Binder design review: SUKH-3 immunity protein

The target is the SUKH-3 immunity protein from Sebaldella.

Target sequence: MYNFDKDILETLKKSGWQENREIPIHNILEYYEKIRYVCNDMQLKFLKNFSYLEITFENPHVKKFPRLKNIPVRFMLYPLDAAESVFRMRVRDYEIHFNKNMIPIAEVPTEEMTVFLAEDGVFYGGFDESVIEFGNNLNTVLYNLKNGITSPIIEVEDYDDENYDLDREFIKERLRNMKL

Starting minibinder sequence: MSDAEEERNAYNRAKLLSLVDQAKAGEDPEEIRAEARAIMARVRKRSPDFYRELLQDPEIRALIA

The predicted pose of the binder on its target:
Amino acid sequence: MYNFDKDILETLKKSGWQENREIPIHNILEYYEKIRYVCNDMQLKFLKNFSYLEITFENPHVKKFPRLKNIPVRFMLYPLDAAESVFRMRVRDYEIHFNKNMIPIAEVPTEEMTVFLAEDGVFYGGFDESVIEFGNNLNTVLYNLKNGITSPIIEVEDYDDENYDLDREFIKERLRNMKL
Amino acid sequence: MSDAEEERNAYNRAKLLSLVDQAKAGEDPEEIRAEARAIMARVRKRSPDFYRELLQDPEIRALIA
């Protein structure tokens, strides 16, 4: 059970979230297994409770950038889209660096990153070699996004574990089809 | 282009155009230019095709010149 601030809870409920929500995730787990993402019980519970939601906030930077008034912050909890937004071998570099398994769970376009849930409950955001620690619970992640609070960028080395080059062709094929 | 990529690009364009508006309003042009250049440098690294698209806007070119 997650503890949420009142305004964040209201936003979650508008997205379709309920405390005891449990949706089928077989298709997510099938793909994760194919490309060697490992889930523990907490990560499975998170996927069942939160997958297929889109959580939206007003952009916190509108005062400085008035043209952002119509570009909300979106926390897009589509794990398969998140998995396809990043190469598996890149995520393996993150896992090696932080010495923990991670699963892709969301995208945040206005932060230009994919969001990962690690085996210890920590949320990370990544774009290529750049990673931030978003927070150790979903309320903190959503609070920081809602309020425009940033985290220091951690640069992760290229470990290039070839055993995790498992999805390069799938991503290339998807890009080709989008151009047609 | 994914929906997420489209939103990212729209976000960065909106920030750059807000800075163009501020420069036209006579705000501190050197601070505004520095911020616009930082945004463009990040876009160039992360989205090179979109970077080239943004350079088609003469107001953005003038801002970061």

Every structure and every effect on binding described here is a computational prediction, not a measurement.

Step 1. The binder swaps A4S and K45Y are predicted to bind worse than the parent, the best design so far, which here is the starting sequence. In the binder's first helix, position 4 trades contact with target E107 for P109. In its second helix, K45 gives up a salt bridge to target E129, and the tyrosine only grazes target D128. Binder R46 also leaves target F127. The lost charge pair is a plausible cause, though neither swap is tested alone. Both are dropped.

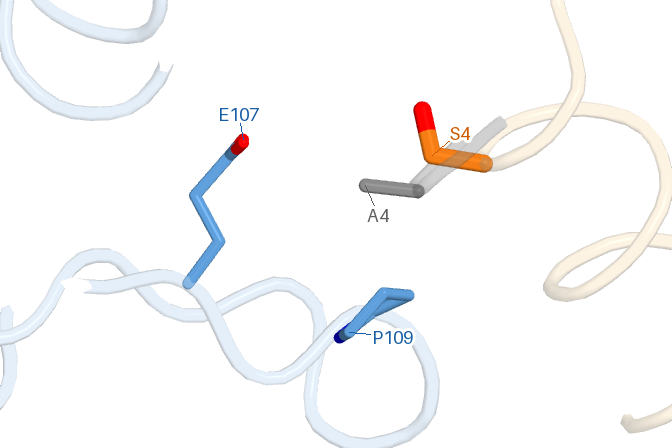
A4S beside target E107 and P109, with the old side chain in gray, the new one in orange and target residues in blue. The close-ups each come from a single predicted structure, whose polar contacts are dashed; a bond that most other predictions lack is treated as absent in the text.

Step 2. With A4P and N12H, predicted binding is essentially unchanged. Proline, like serine, lies against target P109 instead of E107. Binder N12 hardly reaches target E112, whereas histidine rests against it and forms a hydrogen bond. The added contact brings no net benefit in this pairing, and the parent stays.

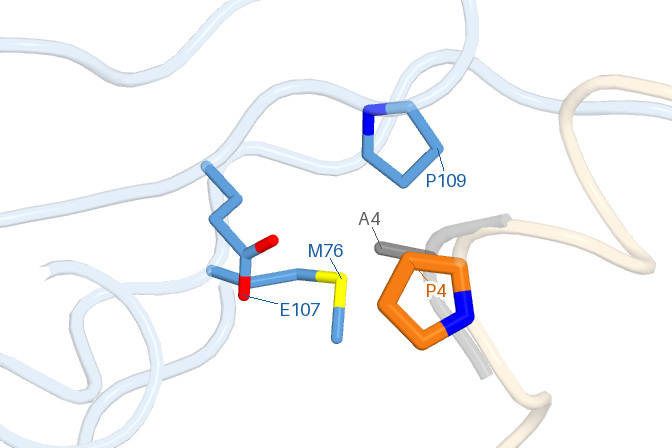
A4P with target M76, E107 and P109.

Step 3. K15W with R42Y gives a large predicted loss. In the parent, binder K15 lies against target F65 and L68, and binder R42 forms a salt bridge with target E112. The variant cannot be placed reliably on the target, so its contacts are unknown. Crowding by tryptophan, removal of the arginine's charge or both could be responsible. Neither swap is kept.

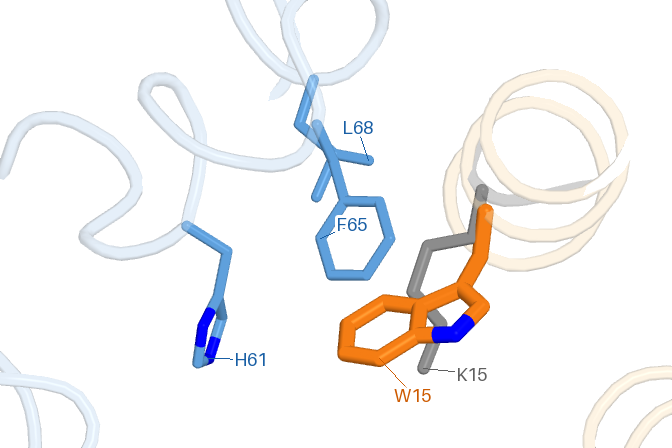
K15W with target H61, F65 and L68.

Step 4. A10S and N12I together are predicted to be neutral. Binder position 10 only brushes target I71, whether it is alanine or serine. Isoleucine at 12 makes fuller contact with target E112 than asparagine does, but as with histidine the design does not advance. The parent is retained.

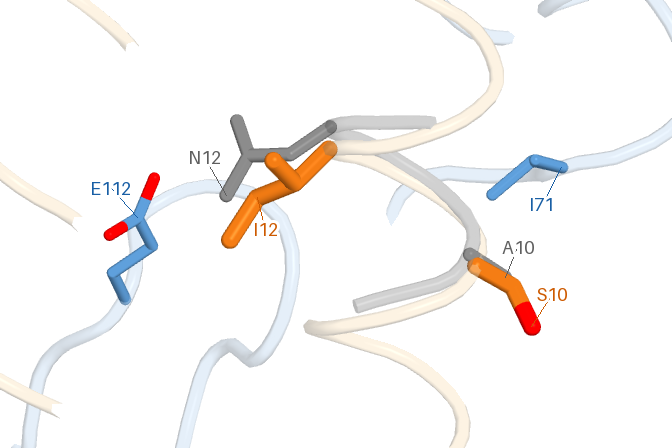
N12I and A10S with target I71 and E112.

Step 5. K15E and Q22D leave predicted binding about the same. Glutamate at 15 keeps the contact with target F65 but not L68. The shorter D22 loses glutamine's hydrogen bond to the backbone of target K64, while binder R8 gains one to the backbone of target T110. Tolerance of a charge reversal suggests that position 15 contributes mainly through the hydrocarbon stem of its side chain. The swaps are not carried forward.

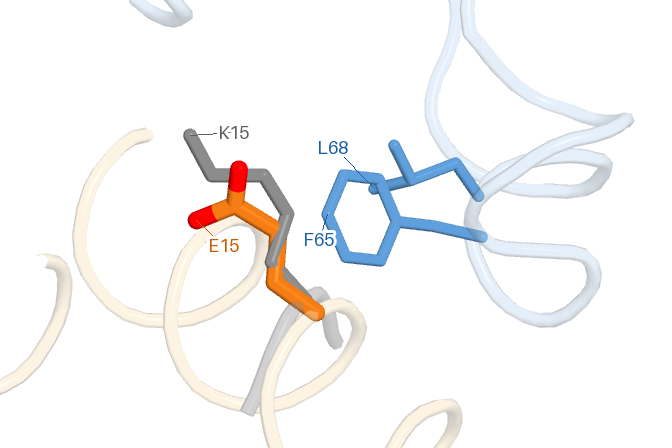
K15E with target F65 and L68.

Step 6. L17E with E35D yields neither a predicted gain nor a loss. Binder E17 stays against target R67 and adds a salt bridge to it. Binder D35 keeps the salt bridge to target K64 but, one carbon shorter, no longer touches target F65. These changes may cancel, or each may matter little. The parent stands.

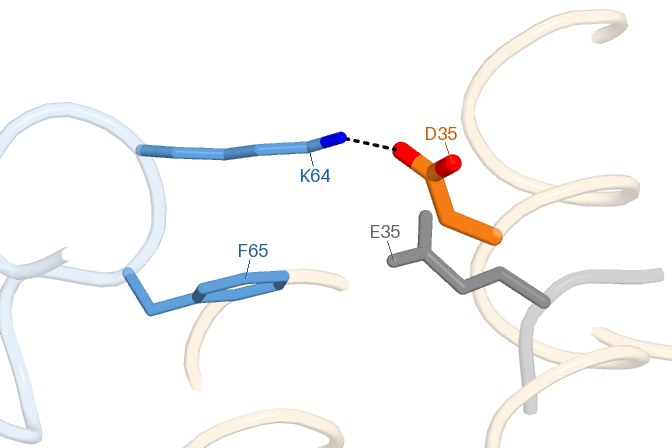
E35D with target K64 and F65.

Step 7. S18A alone is predicted to bind far worse and is discarded. Binder S18 sits against target F65 and R67 and hydrogen-bonds to the R67 backbone, whereas the alanine variant has no dependable placement. Because the swap removes only a hydroxyl, that hydrogen bond probably helps anchor the first helix.

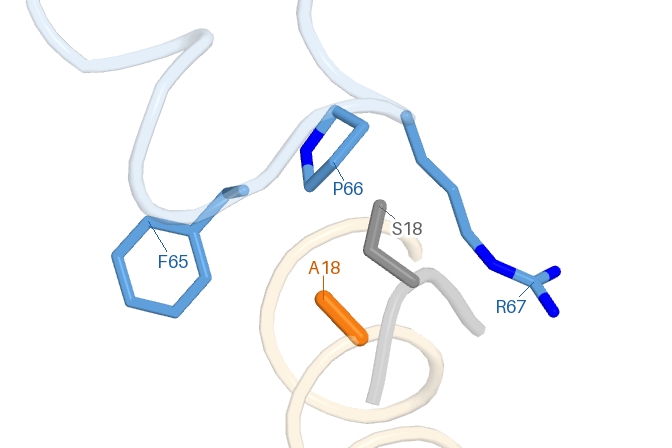
S18A with target F65, P66 and R67.

Step 8. K15S sharply reduces predicted binding. Serine scarcely reaches target F65 and L68, which the lysine covers, and binder E35 also loses its contact with F65. Taken with the tolerated glutamate in step 5, this suggests that position 15 needs enough length to lie across the F65 ring, more than it needs a positive charge. K15 stays.

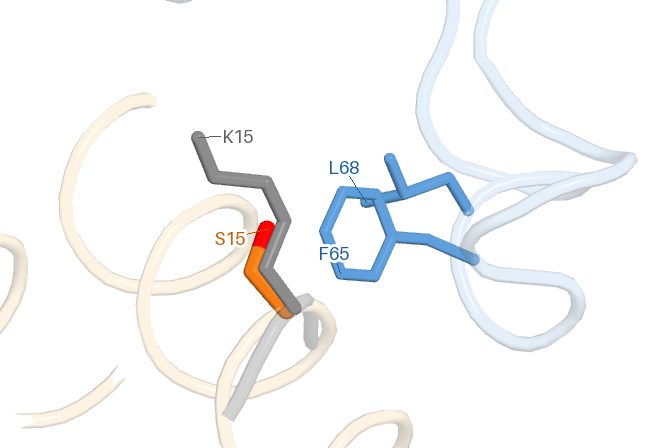
K15S with target F65 and L68.

Step 9. E35N is predicted to be neutral. The uncharged amide gives up both the salt bridge to target K64 and the contact with target F65, retaining only a glancing touch on K64. In this parent, those interactions appear dispensable. The swap is not adopted.

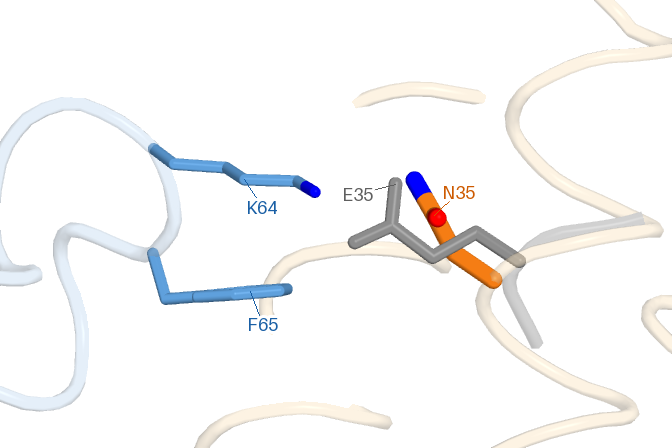
E35N with target K64 and F65.

Step 10. With A14N and R46K, the modelled interface deteriorates. Binder N14 keeps alanine's contact with target R67 and adds I71. Binder K46 loses the arginine's salt bridge to target E112 and nearly all its contact with E112 and F127. Lysine preserves the charge but lacks the reach and flat guanidinium group of arginine, which may explain the result, although N14 could share the blame. Both are dropped.

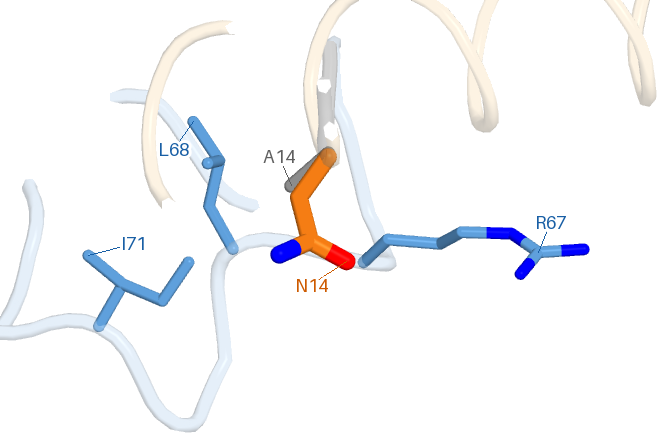
A14N with target R67, L68 and I71.

Step 11. R8S with Y11F is predicted to bind better, and this design becomes the parent. Binder R8 leans on target E112, whereas the small serine hydrogen-bonds to the backbone of target P109. Binder F11 meets the same target residues as tyrosine: L68, I71 and T110. The new hydrogen bond may help, as may shedding a hydroxyl near a largely nonpolar patch, but the two effects cannot be separated.

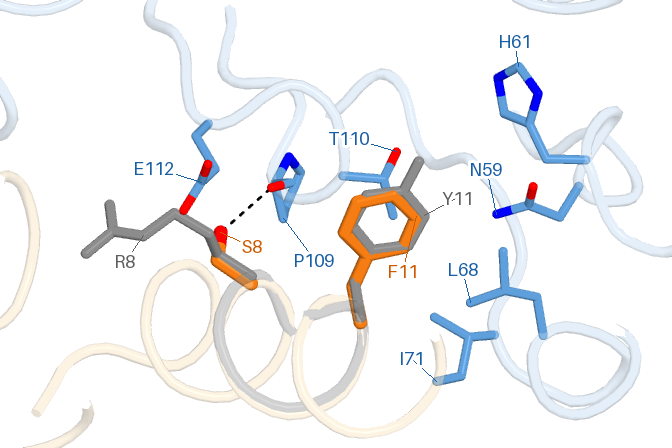
Y11F and R8S with target residues including L68, I71, P109, T110 and E112.

Step 12. F11L and R46Y are predicted to be deleterious as a pair. Leucine still meets target L68, I71 and T110, and tyrosine rests on target F127, as R46 does in this parent. Binder S8 shifts its hydrogen bond from the backbone of target P109 to E112, and binder N12 loses its own bond to E112. The contacts at the swapped positions do not explain the result, though leucine may fill its site less fully than a ring. The parent is kept.

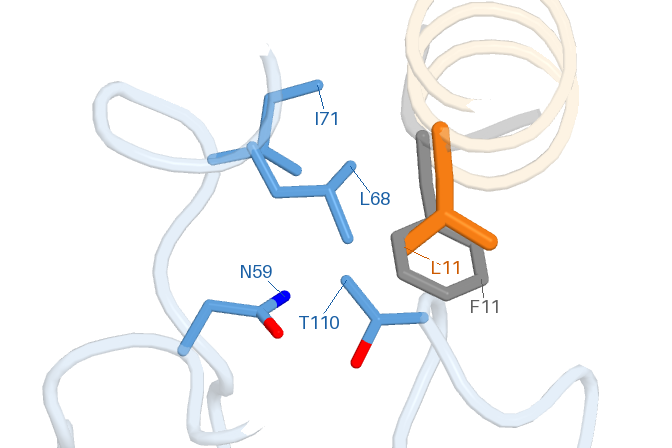
F11L with target N59, L68, I71 and T110.

Step 13. E7I with A10L greatly reduces predicted binding, and both are rejected. Binder E7 lies against target R74 and P109 and forms a salt bridge with R74, which isoleucine cannot do. Binder A10 only skims target I71. How the variant would sit is uncertain, so the missing charge pair is a likely but unproven cause, and extra bulk at 10 may contribute.

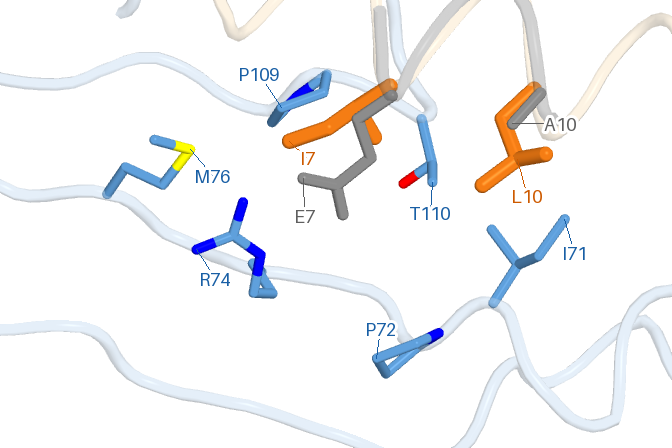
E7I and A10L laid onto the parent's pose, with target I71, P72, R74, M76, P109 and T110.

Step 14. R42F brings a predicted loss. Binder R42 has no persistent target contact in this parent, and phenylalanine only grazes target E112. Binder S8 again moves its hydrogen bond from target P109 to E112. The direct contacts explain little, but a positive side chain may suit the neighborhood of target E111 and E112 better than a nonpolar ring. R42 stays.

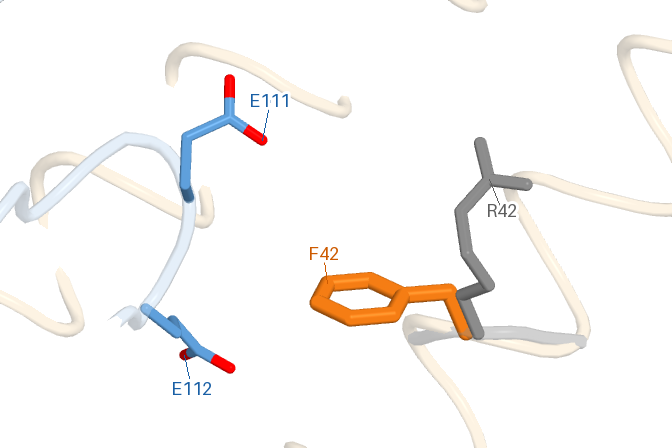
R42F with target E111 and E112.

Step 15. With A14G and S18D, the modelled interface improves, and both swaps pass into the parent. Binder D18 preserves serine's contact with target F65 and its hydrogen bond to the R67 backbone, while adding contact with target P66 and R67 and a salt bridge to R67. Glycine at 14 largely withdraws from that arginine. Elsewhere, the backbone of binder L17 hydrogen-bonds to target R67, binder K45 meets target D128, and binder R46 hydrogen-bonds to the backbone of target E112. Aspartate plausibly helps by engaging both the backbone and the charge of R67, but glycine may also contribute by making room.

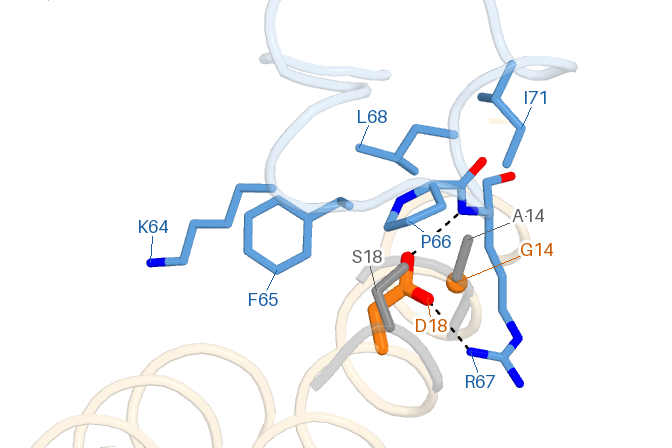
S18D and A14G with target residues including F65, P66 and R67.

Step 16. A10D with R46A is predicted to bind worse. Binder position 10 remains at the fringe of target I71. Alanine at 46 still touches target F127 but loses every interaction with target E112, including the salt bridge and backbone hydrogen bond. That loss seems the likelier cause, and a new contact between binder A4 and target P109 does not rescue the pair. Neither swap is kept.

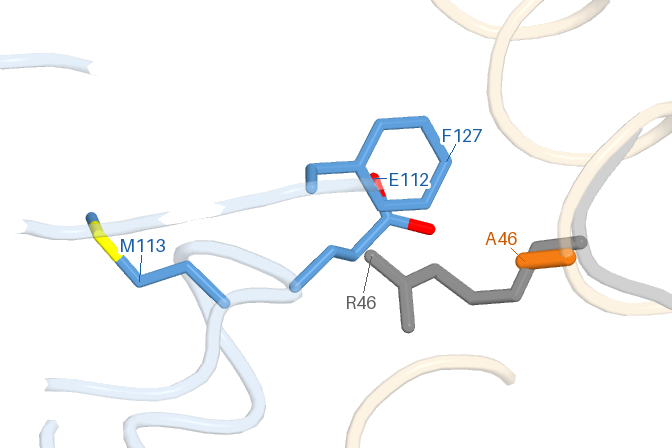
R46A with target E112, M113 and F127.

Step 17. R46E on its own is predicted to be strongly deleterious. It removes the arginine's interactions with target E112 and F127 and puts a negative charge near target D128. Binder K45 also loses contact with F127. New contacts from binder A4 to target P109 and binder S8 to target E112 do not compensate. Charge repulsion would explain why this design fares worse than the alanine-containing one. R46 stays.

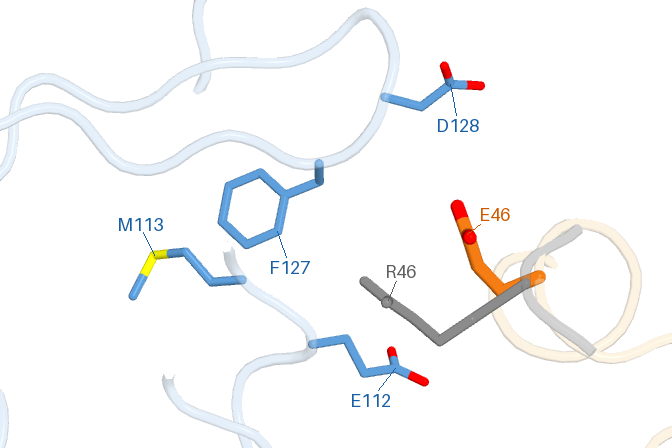
R46E with target E112, M113, F127 and D128.

Step 18. E35D, now alone, gives a predicted gain and is carried forward. Aspartate keeps the salt bridge to target K64, and binder E31 now pairs with the same lysine. Binder R42 gains contact with target E112, while binder R46 loses its close fit and backbone hydrogen bond there but keeps its salt bridge. The shorter acid may let K64 reach both partners. This swap is predicted to be neutral alongside L17E in step 6, so its benefit appears to depend on the surrounding sequence.

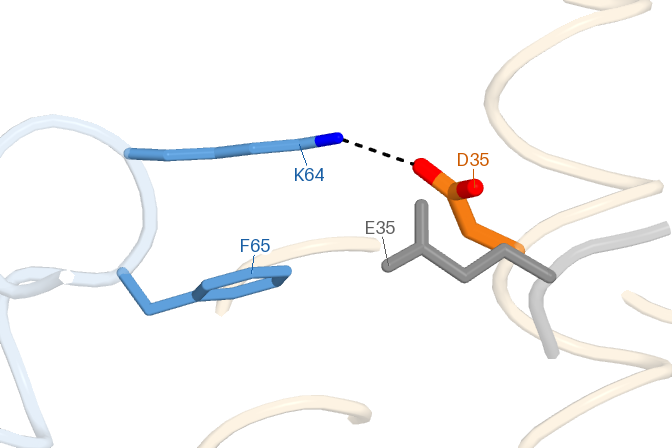
E35D with target K64 and F65.

The best design comes from step 18. It carries R8S, Y11F, A14G, S18D and E35D and is predicted to bind far better than the starting design, with a confidently modelled interface.

Final sequence: MSDAEEESNAFNRGKLLDLVDQAKAGEDPEEIRADARAIMARVRKRSPDFYRELLQDPEIRALIA

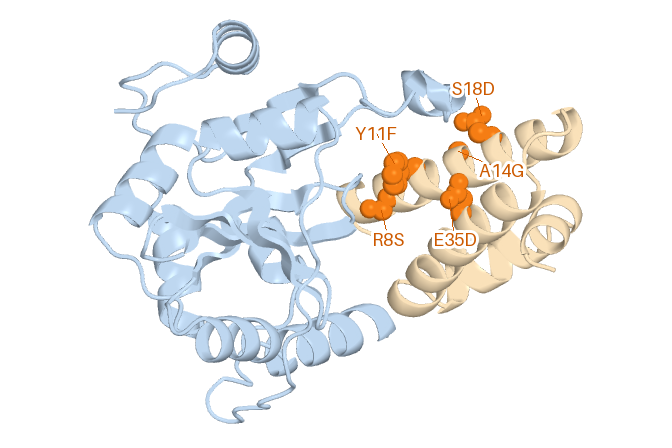
The whole final complex, with the target in pale blue, the binder in pale orange and side chains that differ from the start as orange spheres.

The predictions favor a first helix that covers the target's nonpolar F65, L68 and I71, with polar anchors on either side. Binder position 18 needs a side chain that can hydrogen-bond to the backbone of target R67. Aspartate, introduced together with G14, also pairs with that arginine's charge, as does binder D21. Binder position 15 favors a long, flexible side chain over target F65, and position 11 does best as phenylalanine, introduced together with an S8 that bonds to the backbone of target P109. An acid at binder position 7, facing target R74, appears worth keeping.

On the second helix, the predictions favor complementary charge: acids at binder positions 31 and 35 for target K64, and binder R42, K45 and R46 for the acidic E112, D128 and E129 around target F127. Binder positions 4, 12 and 22 tolerate some variation. The clearest things to avoid are alanine at 18, a short side chain at 15 and an acid at 46. Aromatic replacements for the second helix's basic residues also accompany predicted losses, though only R42F shows this in isolation.